# Nanobody design review: ABC-three component system middle component 8

The target is ABC-three component system middle component 8, from Bacillales.

Target sequence: MLIPHKYMNLEKSVLKMSGSIIEVFLNNKTIEFDYLFKIIERKYGIEIYELFIPSLSLLYCLGKINYIVEEDLLEWRNED

Starting nanobody, numbered sequentially along the chain: EVQLVESGGGLVQAGGSLRLSCVASGITFDNWVMAWYRQPPGNERDWVATIFNKHTLYADSVKGRFTVSRDNAKNTLYLQMNSLEPEDTATYYCWDLLRSIWGQGTLVTVSS

Predicted complex (target, then binder):
């Protein structure tokens, strides 16, 4: 887990990046890991290297996405 | 009980190499997220490298010199550190993101 005072700015960044990832899923049921990475990298630049995996993991823990290991695919979960 | 235990730290001359290991017990590694962090003396923990399935990501300061890998059959995460510099001196921690657990750390000291 990240350290407290530095973490407050990183938490906002993770939440913002998670929102941008959700926007991609509005038009995609599934997406390849590398393709999603490239989309988000264009928006966030070098910050993606530390923040992308935590942002995906937040969405995974919230039950919003699945990861299909064999195909390296991310899939949006429909909870309705 | 779930534990992560780092090893392989020590004193090394600048330009040298070390291989760190992090062994997990009480869990089976999956292809989800493991990472290395480091804490230089008197400073905050900094991200070093992340492995997720087949993907590896590195902090700019270590790219090209460090390699993260894992062996799921041995429940072990590795960090191969080459071309070490005095600025790499730190306690190195492994981290399992989903379970939110840290190891106890292994000290690496790089002398000039």

All structures and outcomes here are unverified predictions from a structural model, not measurements.

## The CDRs against the target's helical surface

Round 1 combined W32F, T50M and S100I, and modeling suggested that the binder lost much of its affinity. In CDR1, W32 had packed against target S57, Y60 and Y67 and hydrogen-bonded to that serine, which phenylalanine's side chain cannot do. T50 in CDR2 had rested on target I53, while S100 in CDR3 had no steady partner. The variant could not be placed reliably, and no single change could be blamed.

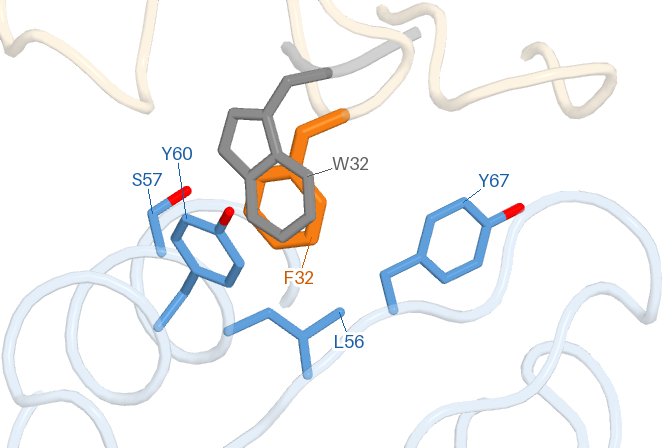
W32F beside target L56, S57, Y60 and Y67, with the old side chain gray, the new one orange and target residues blue. Only one of the repeated predictions is pictured each time, with dashes for its possible hydrogen bonds; the text follows the consensus of the predictions, so the two can differ.

In round 2, our calculations indicated that L57R strongly disfavored complex formation. This CDR2 leucine had lain against target F37 and I53, and with arginine no credible complex emerged. A charged group was probably a poor match for such a hydrophobic patch.

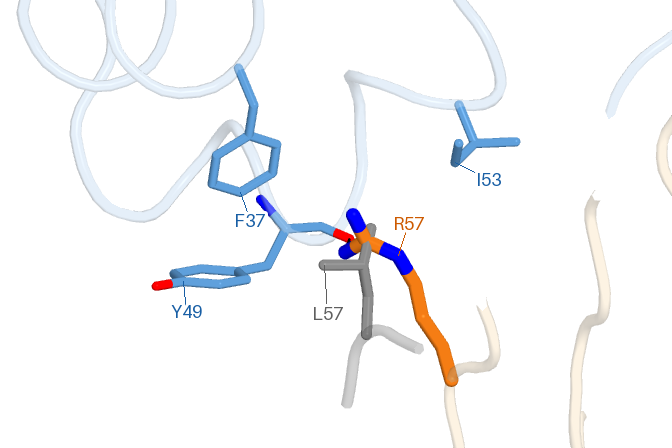
L57R with target F37, Y49 and I53.

Round 3 paired L57P with L97A, and the predicted verdict was an impaired binder. The proline still reached target I53 but lost F37. In CDR3, L97 had covered target P54 and S57, whereas alanine only grazed the serine. Both changes removed nonpolar packing, a plausible cause of the decline.

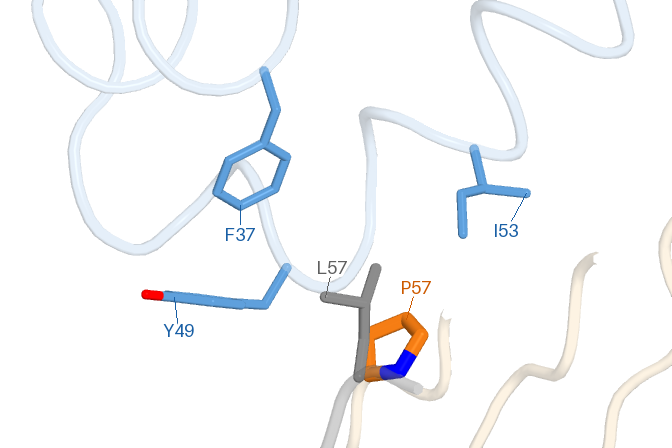
L57P with target F37, Y49 and I53.

The L98R variant of round 4 was predicted to bind less strongly than the starting design, still the incumbent. Binder L98, in CDR3, had leaned on the ring of target Y60. The arginine version had no dependable placement, suggesting that a long, charged chain could not replace the compact hydrophobic one.

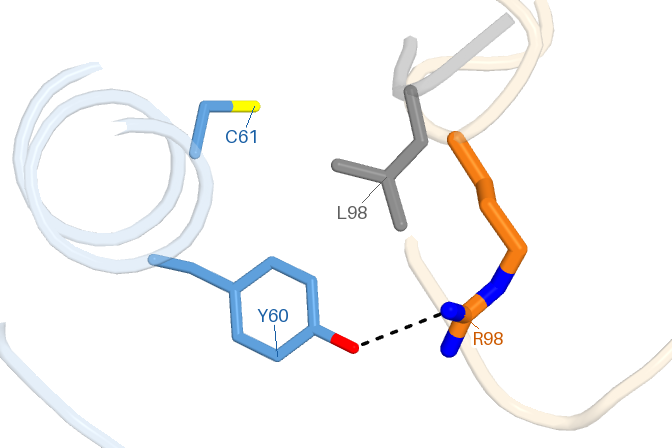
L98R with target Y60 and C61.

With F52Y, in round 5, the binder was expected to bind far less avidly than the incumbent. The CDR2 phenylalanine had nestled among target F33, I53 and Y67, and the tyrosine variant yielded no trustworthy pose. The added hydroxyl may have lacked room or a polar partner in these nonpolar surroundings.

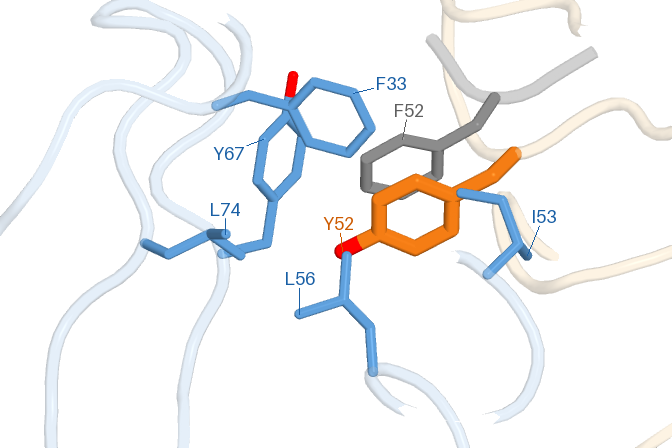
F52Y among target F33, I53, L56, Y67 and L74.

For round 6, modeling suggested that T50R with L97V cost a great deal of affinity. Binder T50 had contacted target I53, and binder L97 target P54 and S57, but the double variant found no convincing position. Arginine may have crowded the isoleucine, or valine may have been too short. The two effects could not be separated.

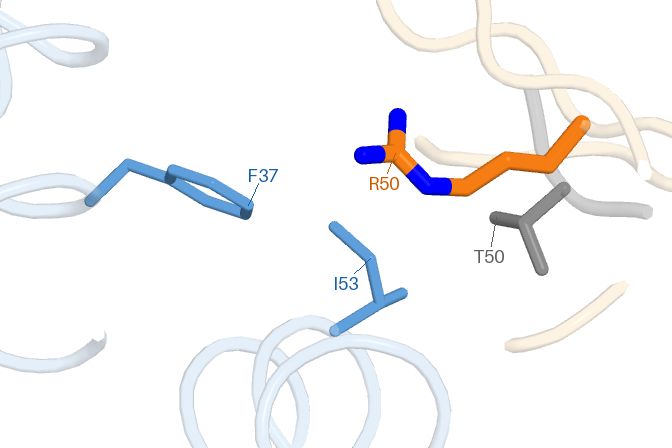
T50R with target F37 and I53.

## The CDR3 contact and its hydrophobic neighbors

In round 7, our calculations indicated that L97I favored complex formation, and the variant became the incumbent. Isoleucine kept the contact with target P54 and gave up S57, which binder L98 picked up. In the framework, binder Y37 gained a hydrogen bond to target E50, and binder R45 a backbone hydrogen bond to target K6. Binder K54 lost its salt bridge to target D72. Moving the side chain's branch point probably let the whole nanobody settle a little differently.

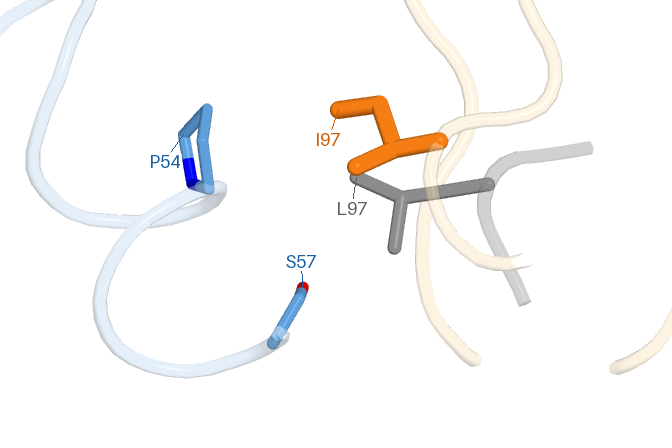
L97I with target P54 and S57.

Round 8 brought L57V, Y58L and L98V together, and the computed verdict was a badly impaired binder. In the incumbent, L57 packed against target F37, Y58 brushed target Y49, and L98 covered target S57 and Y60. No reliable complex was obtained. Shortening two contact leucines at once may have left gaps, although the position 58 change could also have contributed.

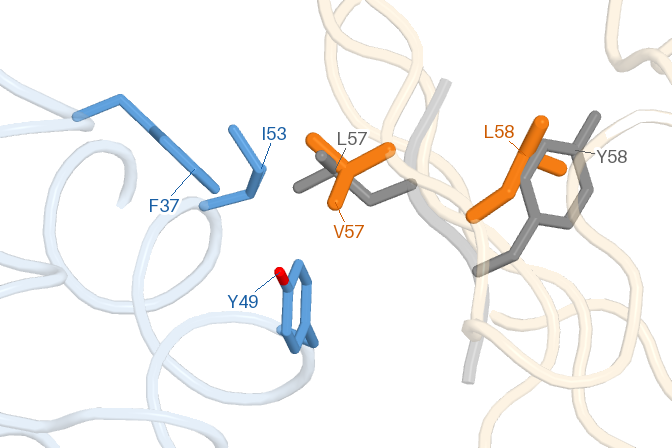
L57V and Y58L with target F37, Y49 and I53.

The W32R variant of round 9 was predicted to bind much less strongly. The binder's tryptophan had spread across target S57, Y60 and Y67, and the arginine variant could not be positioned with confidence. Arginine can stack on aromatic rings, but its charge and flexibility apparently did not suit this uncharged surface.

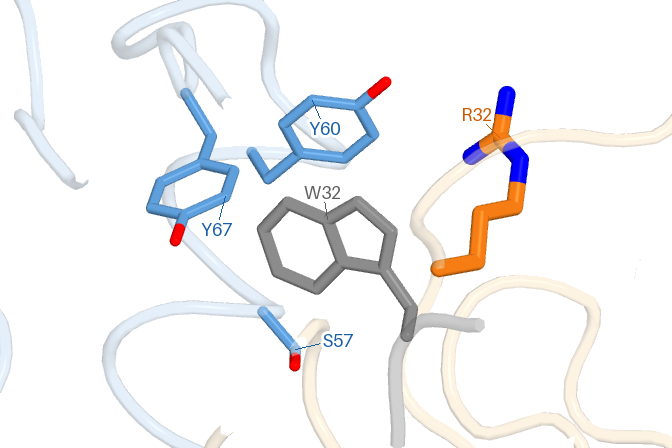
W32R with target S57, Y60 and Y67.

Round 10 joined W32F to L57F, giving a binder expected to bind more avidly than the incumbent, and both changes were kept. Binder F32 held none of the tryptophan's contacts steadily. Binder F57, however, reached target F33, F37, Y49 and I53, where leucine had reached only F37. A broad ring in this aromatic cluster was the likelier source of the gain, though it was not tested alone. The result also showed that W32F, part of round 1, could be accommodated.

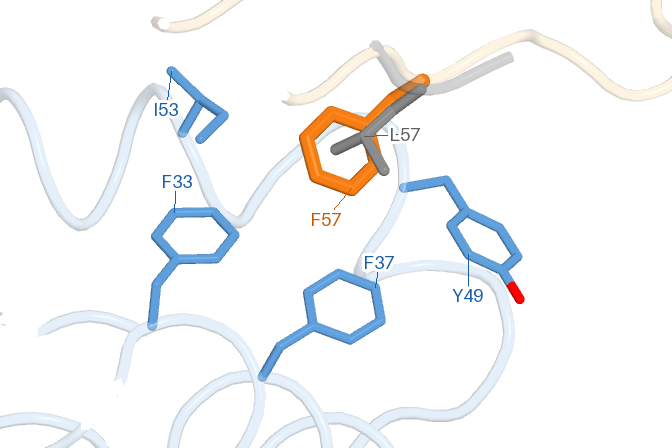
L57F with target F33, F37, Y49 and I53.

In round 11, modeling suggested that the binder lost affinity with K54N and L98K. The asparagine in CDR2 dropped the lysine's contact with target D72 and removed a positive charge beside that acid. Binder K98 merely skimmed target Y60 and C61, where leucine had packed against S57 and Y60. Either loss could have mattered, and the second echoed L98R.

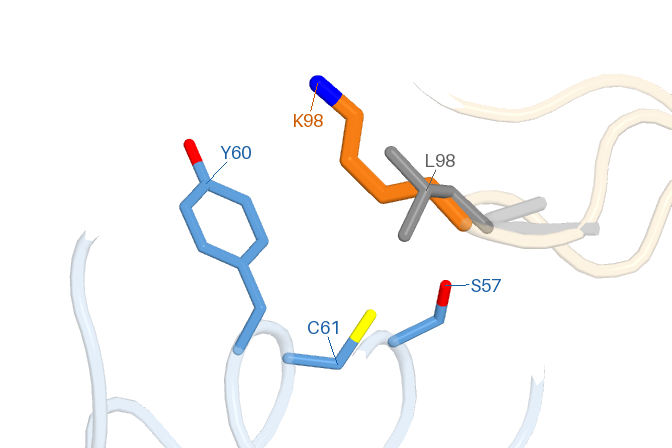
L98K with target S57, Y60 and C61.

## CDR2 and the rim of the interface

Round 12 tried F52Y on the current incumbent, and our calculations indicated that it disfavored complex formation. This time the tyrosine retained the phenylalanine's contacts with target F33, I53 and Y67, so the contacts did not explain the loss. The penalty was milder than in round 5, but both results were consistent with a cost for putting a hydroxyl here.

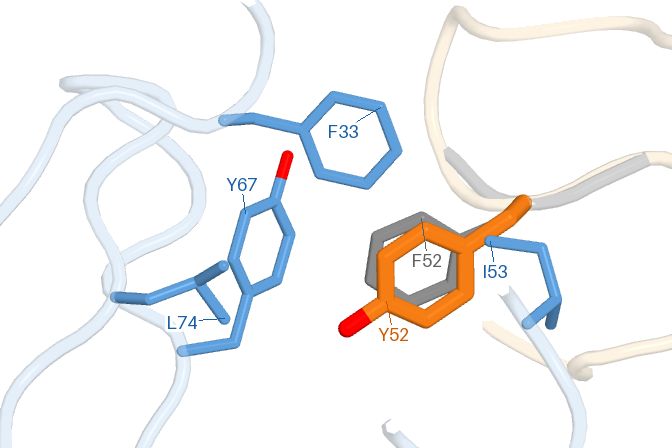
F52Y with target F33, I53, Y67 and L74.

For Y58F, in round 13, the predicted verdict was a roughly equivalent binder, and the incumbent stayed. This CDR2 tyrosine had only glanced off target Y49, and phenylalanine had no consistent contact. The tyrosine's hydroxyl appeared to contribute little.

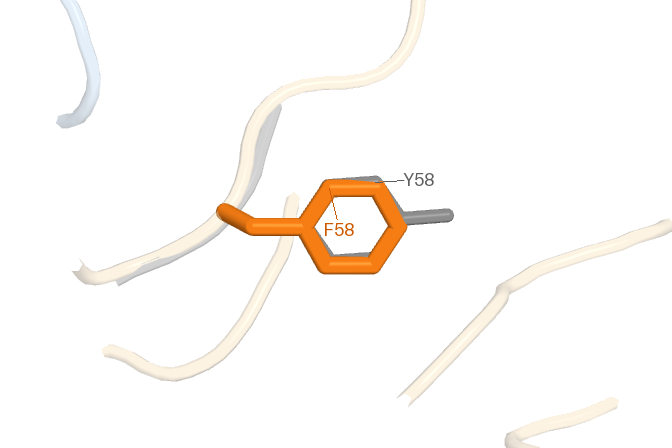
Y58F, with no target residue close enough to be drawn.

The N31Q variant of round 14 was expected to bind about as strongly as the incumbent and was not adopted. The CDR1 asparagine had no regular partner, and the longer glutamine just reached target Y67 and V69. Such light contact by a flexible polar chain seemed to add little.

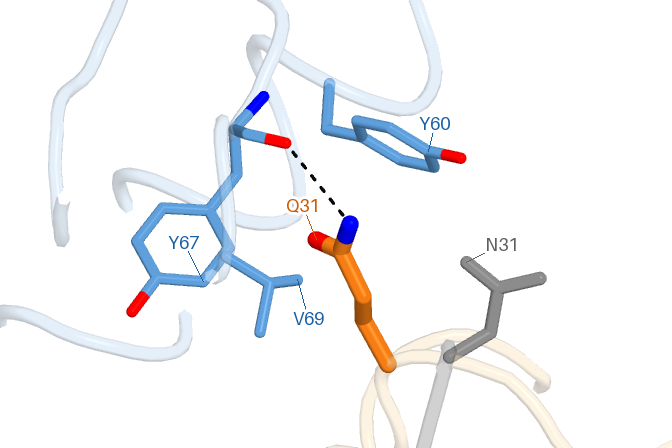
N31Q with target Y60, Y67 and V69.

With F57I and L98W, in round 15, the binder was predicted to bind far less avidly than the incumbent. Binder I57 kept target Y49 and I53 but lost the rings of F33 and F37. Binder W98 left target S57 and Y60 for C61. Both replacements were hydrophobic, so the loss suggested that shape also mattered at one or both sites.

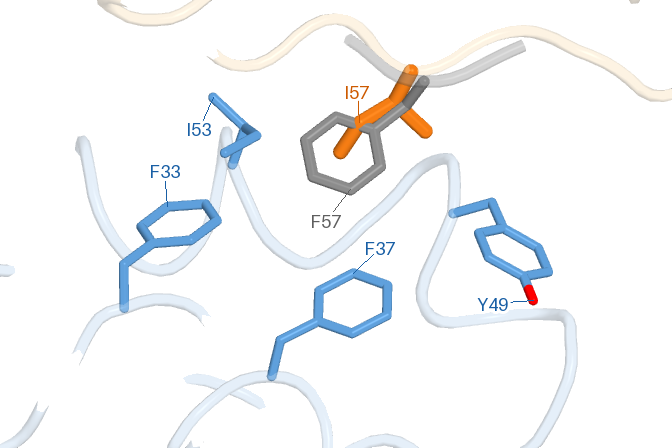
F57I with target F33, F37, Y49 and I53.

## Around the target's Y67 and D72

In round 16, modeling suggested that the binder gained affinity with N53Y, which was carried forward. This CDR2 asparagine had packed on target Y67 and hydrogen-bonded to it. Tyrosine gave up the bond, kept the packing and extended it to target V69. Covering more nonpolar surface apparently outweighed the lost polar interaction.

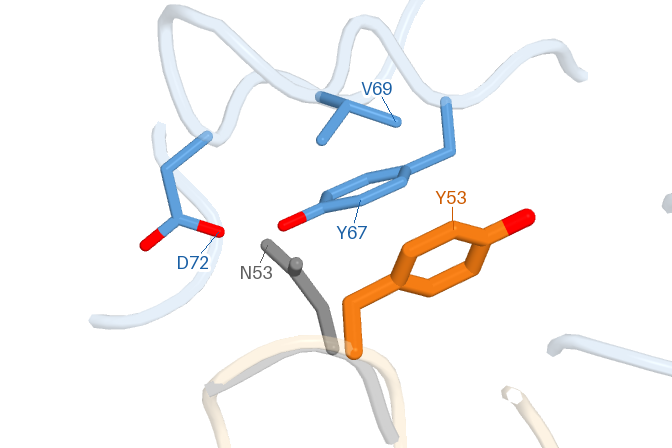
N53Y with target Y67, V69 and D72.

Round 17 combined Y53R, F57N and L98W, and our calculations indicated that they heavily disfavored complex formation. The nanobody adopted a different pose. Binder R53 left target Y67 and V69 for F33 and D34, forming salt bridges with D34 and D72. Binder N57 touched only target Y49 in place of F33, F37 and I53, and binder W98 moved from target S57 and Y60 to I53 and P54. The new salt bridges evidently did not compensate for the disrupted packing.

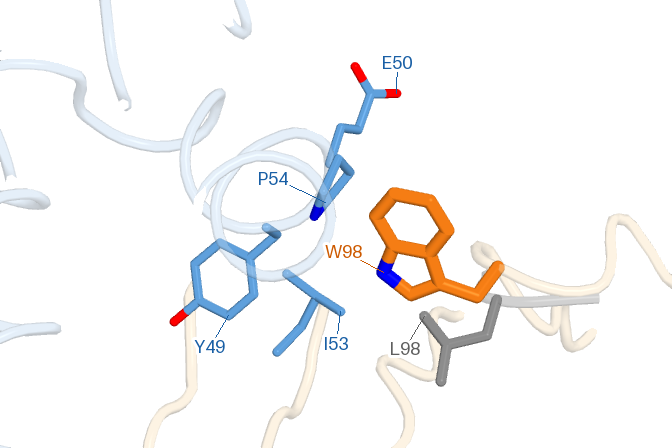
L98W with target Y49, E50, I53 and P54, the old binder laid onto the new pose.

For Y53D, in round 18, the computed verdict was an impaired binder. Aspartate packed on target Y67 and restored a hydrogen bond to it, but lost V69 and brought a negative charge close to target D72. Repulsion and reduced coverage probably both counted against it.

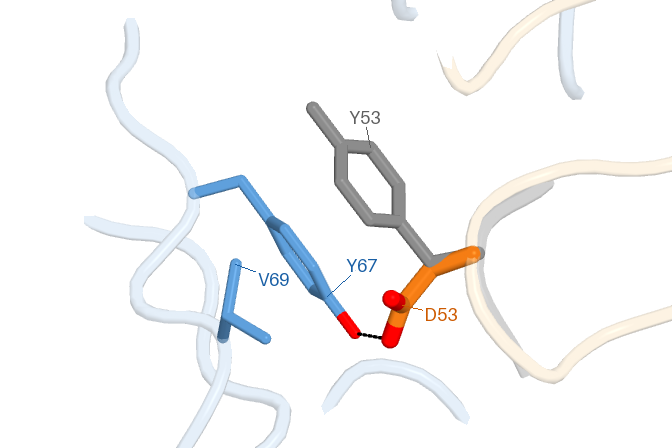
Y53D with target Y67 and V69.

## CDR1 and the end of CDR3

Round 19 introduced V33G, R99N and S100N. The variant was predicted to bind more strongly, and it replaced the incumbent. In CDR1, V33 had lightly touched target I53 and S57, and glycine kept only a faint contact with I53. Binder positions 99 and 100 had no stable contacts before or after. Meanwhile, binder F32 gained packing against target L56, S57 and Y60. Glycine may have given its neighbor the room or backbone freedom to settle there, but none of the three changes was isolated.

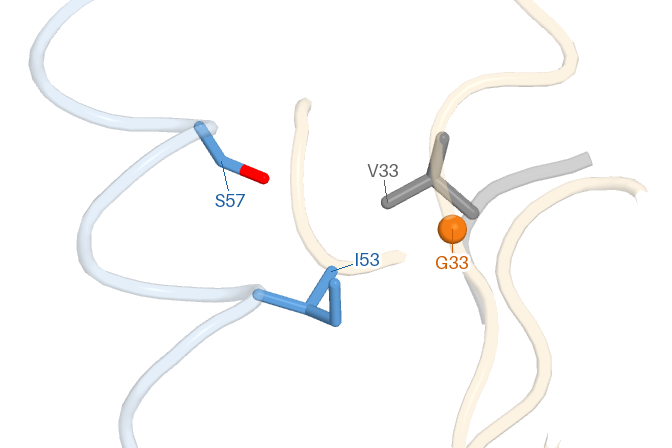
V33G with target I53 and S57.

## The assembled interface

The round 19 design was the best overall, carrying W32F, V33G, N53Y, L57F, L97I, R99N and S100N. It was predicted to bind far better than the starting nanobody, and its interface was modeled with confidence.

Final sequence: EVQLVESGGGLVQAGGSLRLSCVASGITFDNFGMAWYRQPPGNERDWVATIFYKHTFYADSVKGRFTVSRDNAKNTLYLQMNSLEPEDTATYYCWDILNNIWGQGTLVTVSS

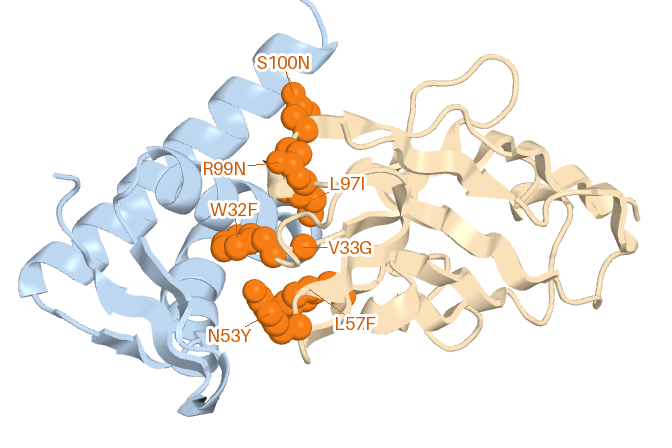
The whole final complex, with the target pale blue, the binder pale orange and side chains that differ from the start as orange spheres.

## What this target wants from a binder

The predictions favor close-fitting, uncharged packing around target I53. In CDR2, they favor phenylalanine at binder position 52, against target F33, I53 and Y67, and at 57, against target F33, F37 and I53. Tyrosine at binder 53 extends the packing to target V69. Binder T50 also rests on target I53, and neither variant that enlarged it fared well, though both carried other changes.

Along target P54 to C61, the predictions favor isoleucine at binder 97 and leucine at 98, with binder W95 also covering P54. Binder 32 appears to suit an aromatic ring, with phenylalanine packing against the target once G33, N99 and N100 were present.

Polar contacts complete the modeled interface. Binder K54 forms a salt bridge with target D72 again in the final design, and binder H55 hydrogen-bonds to the same acid. Binder D30, Y37 and the R45 backbone hydrogen-bond to target Y60, E50 and K6 respectively, while framework W47 packs on target Y49 and E50. Binder positions 31 and 58 each tolerated a conservative change.

The predictions argue against arginine at binder 32, 57 or 98, tyrosine at 52, and aspartate at 53, near target D72. They also discourage shrinking binder 57, 97 or 98 and placing tryptophan at 98, although that evidence comes only from combined changes.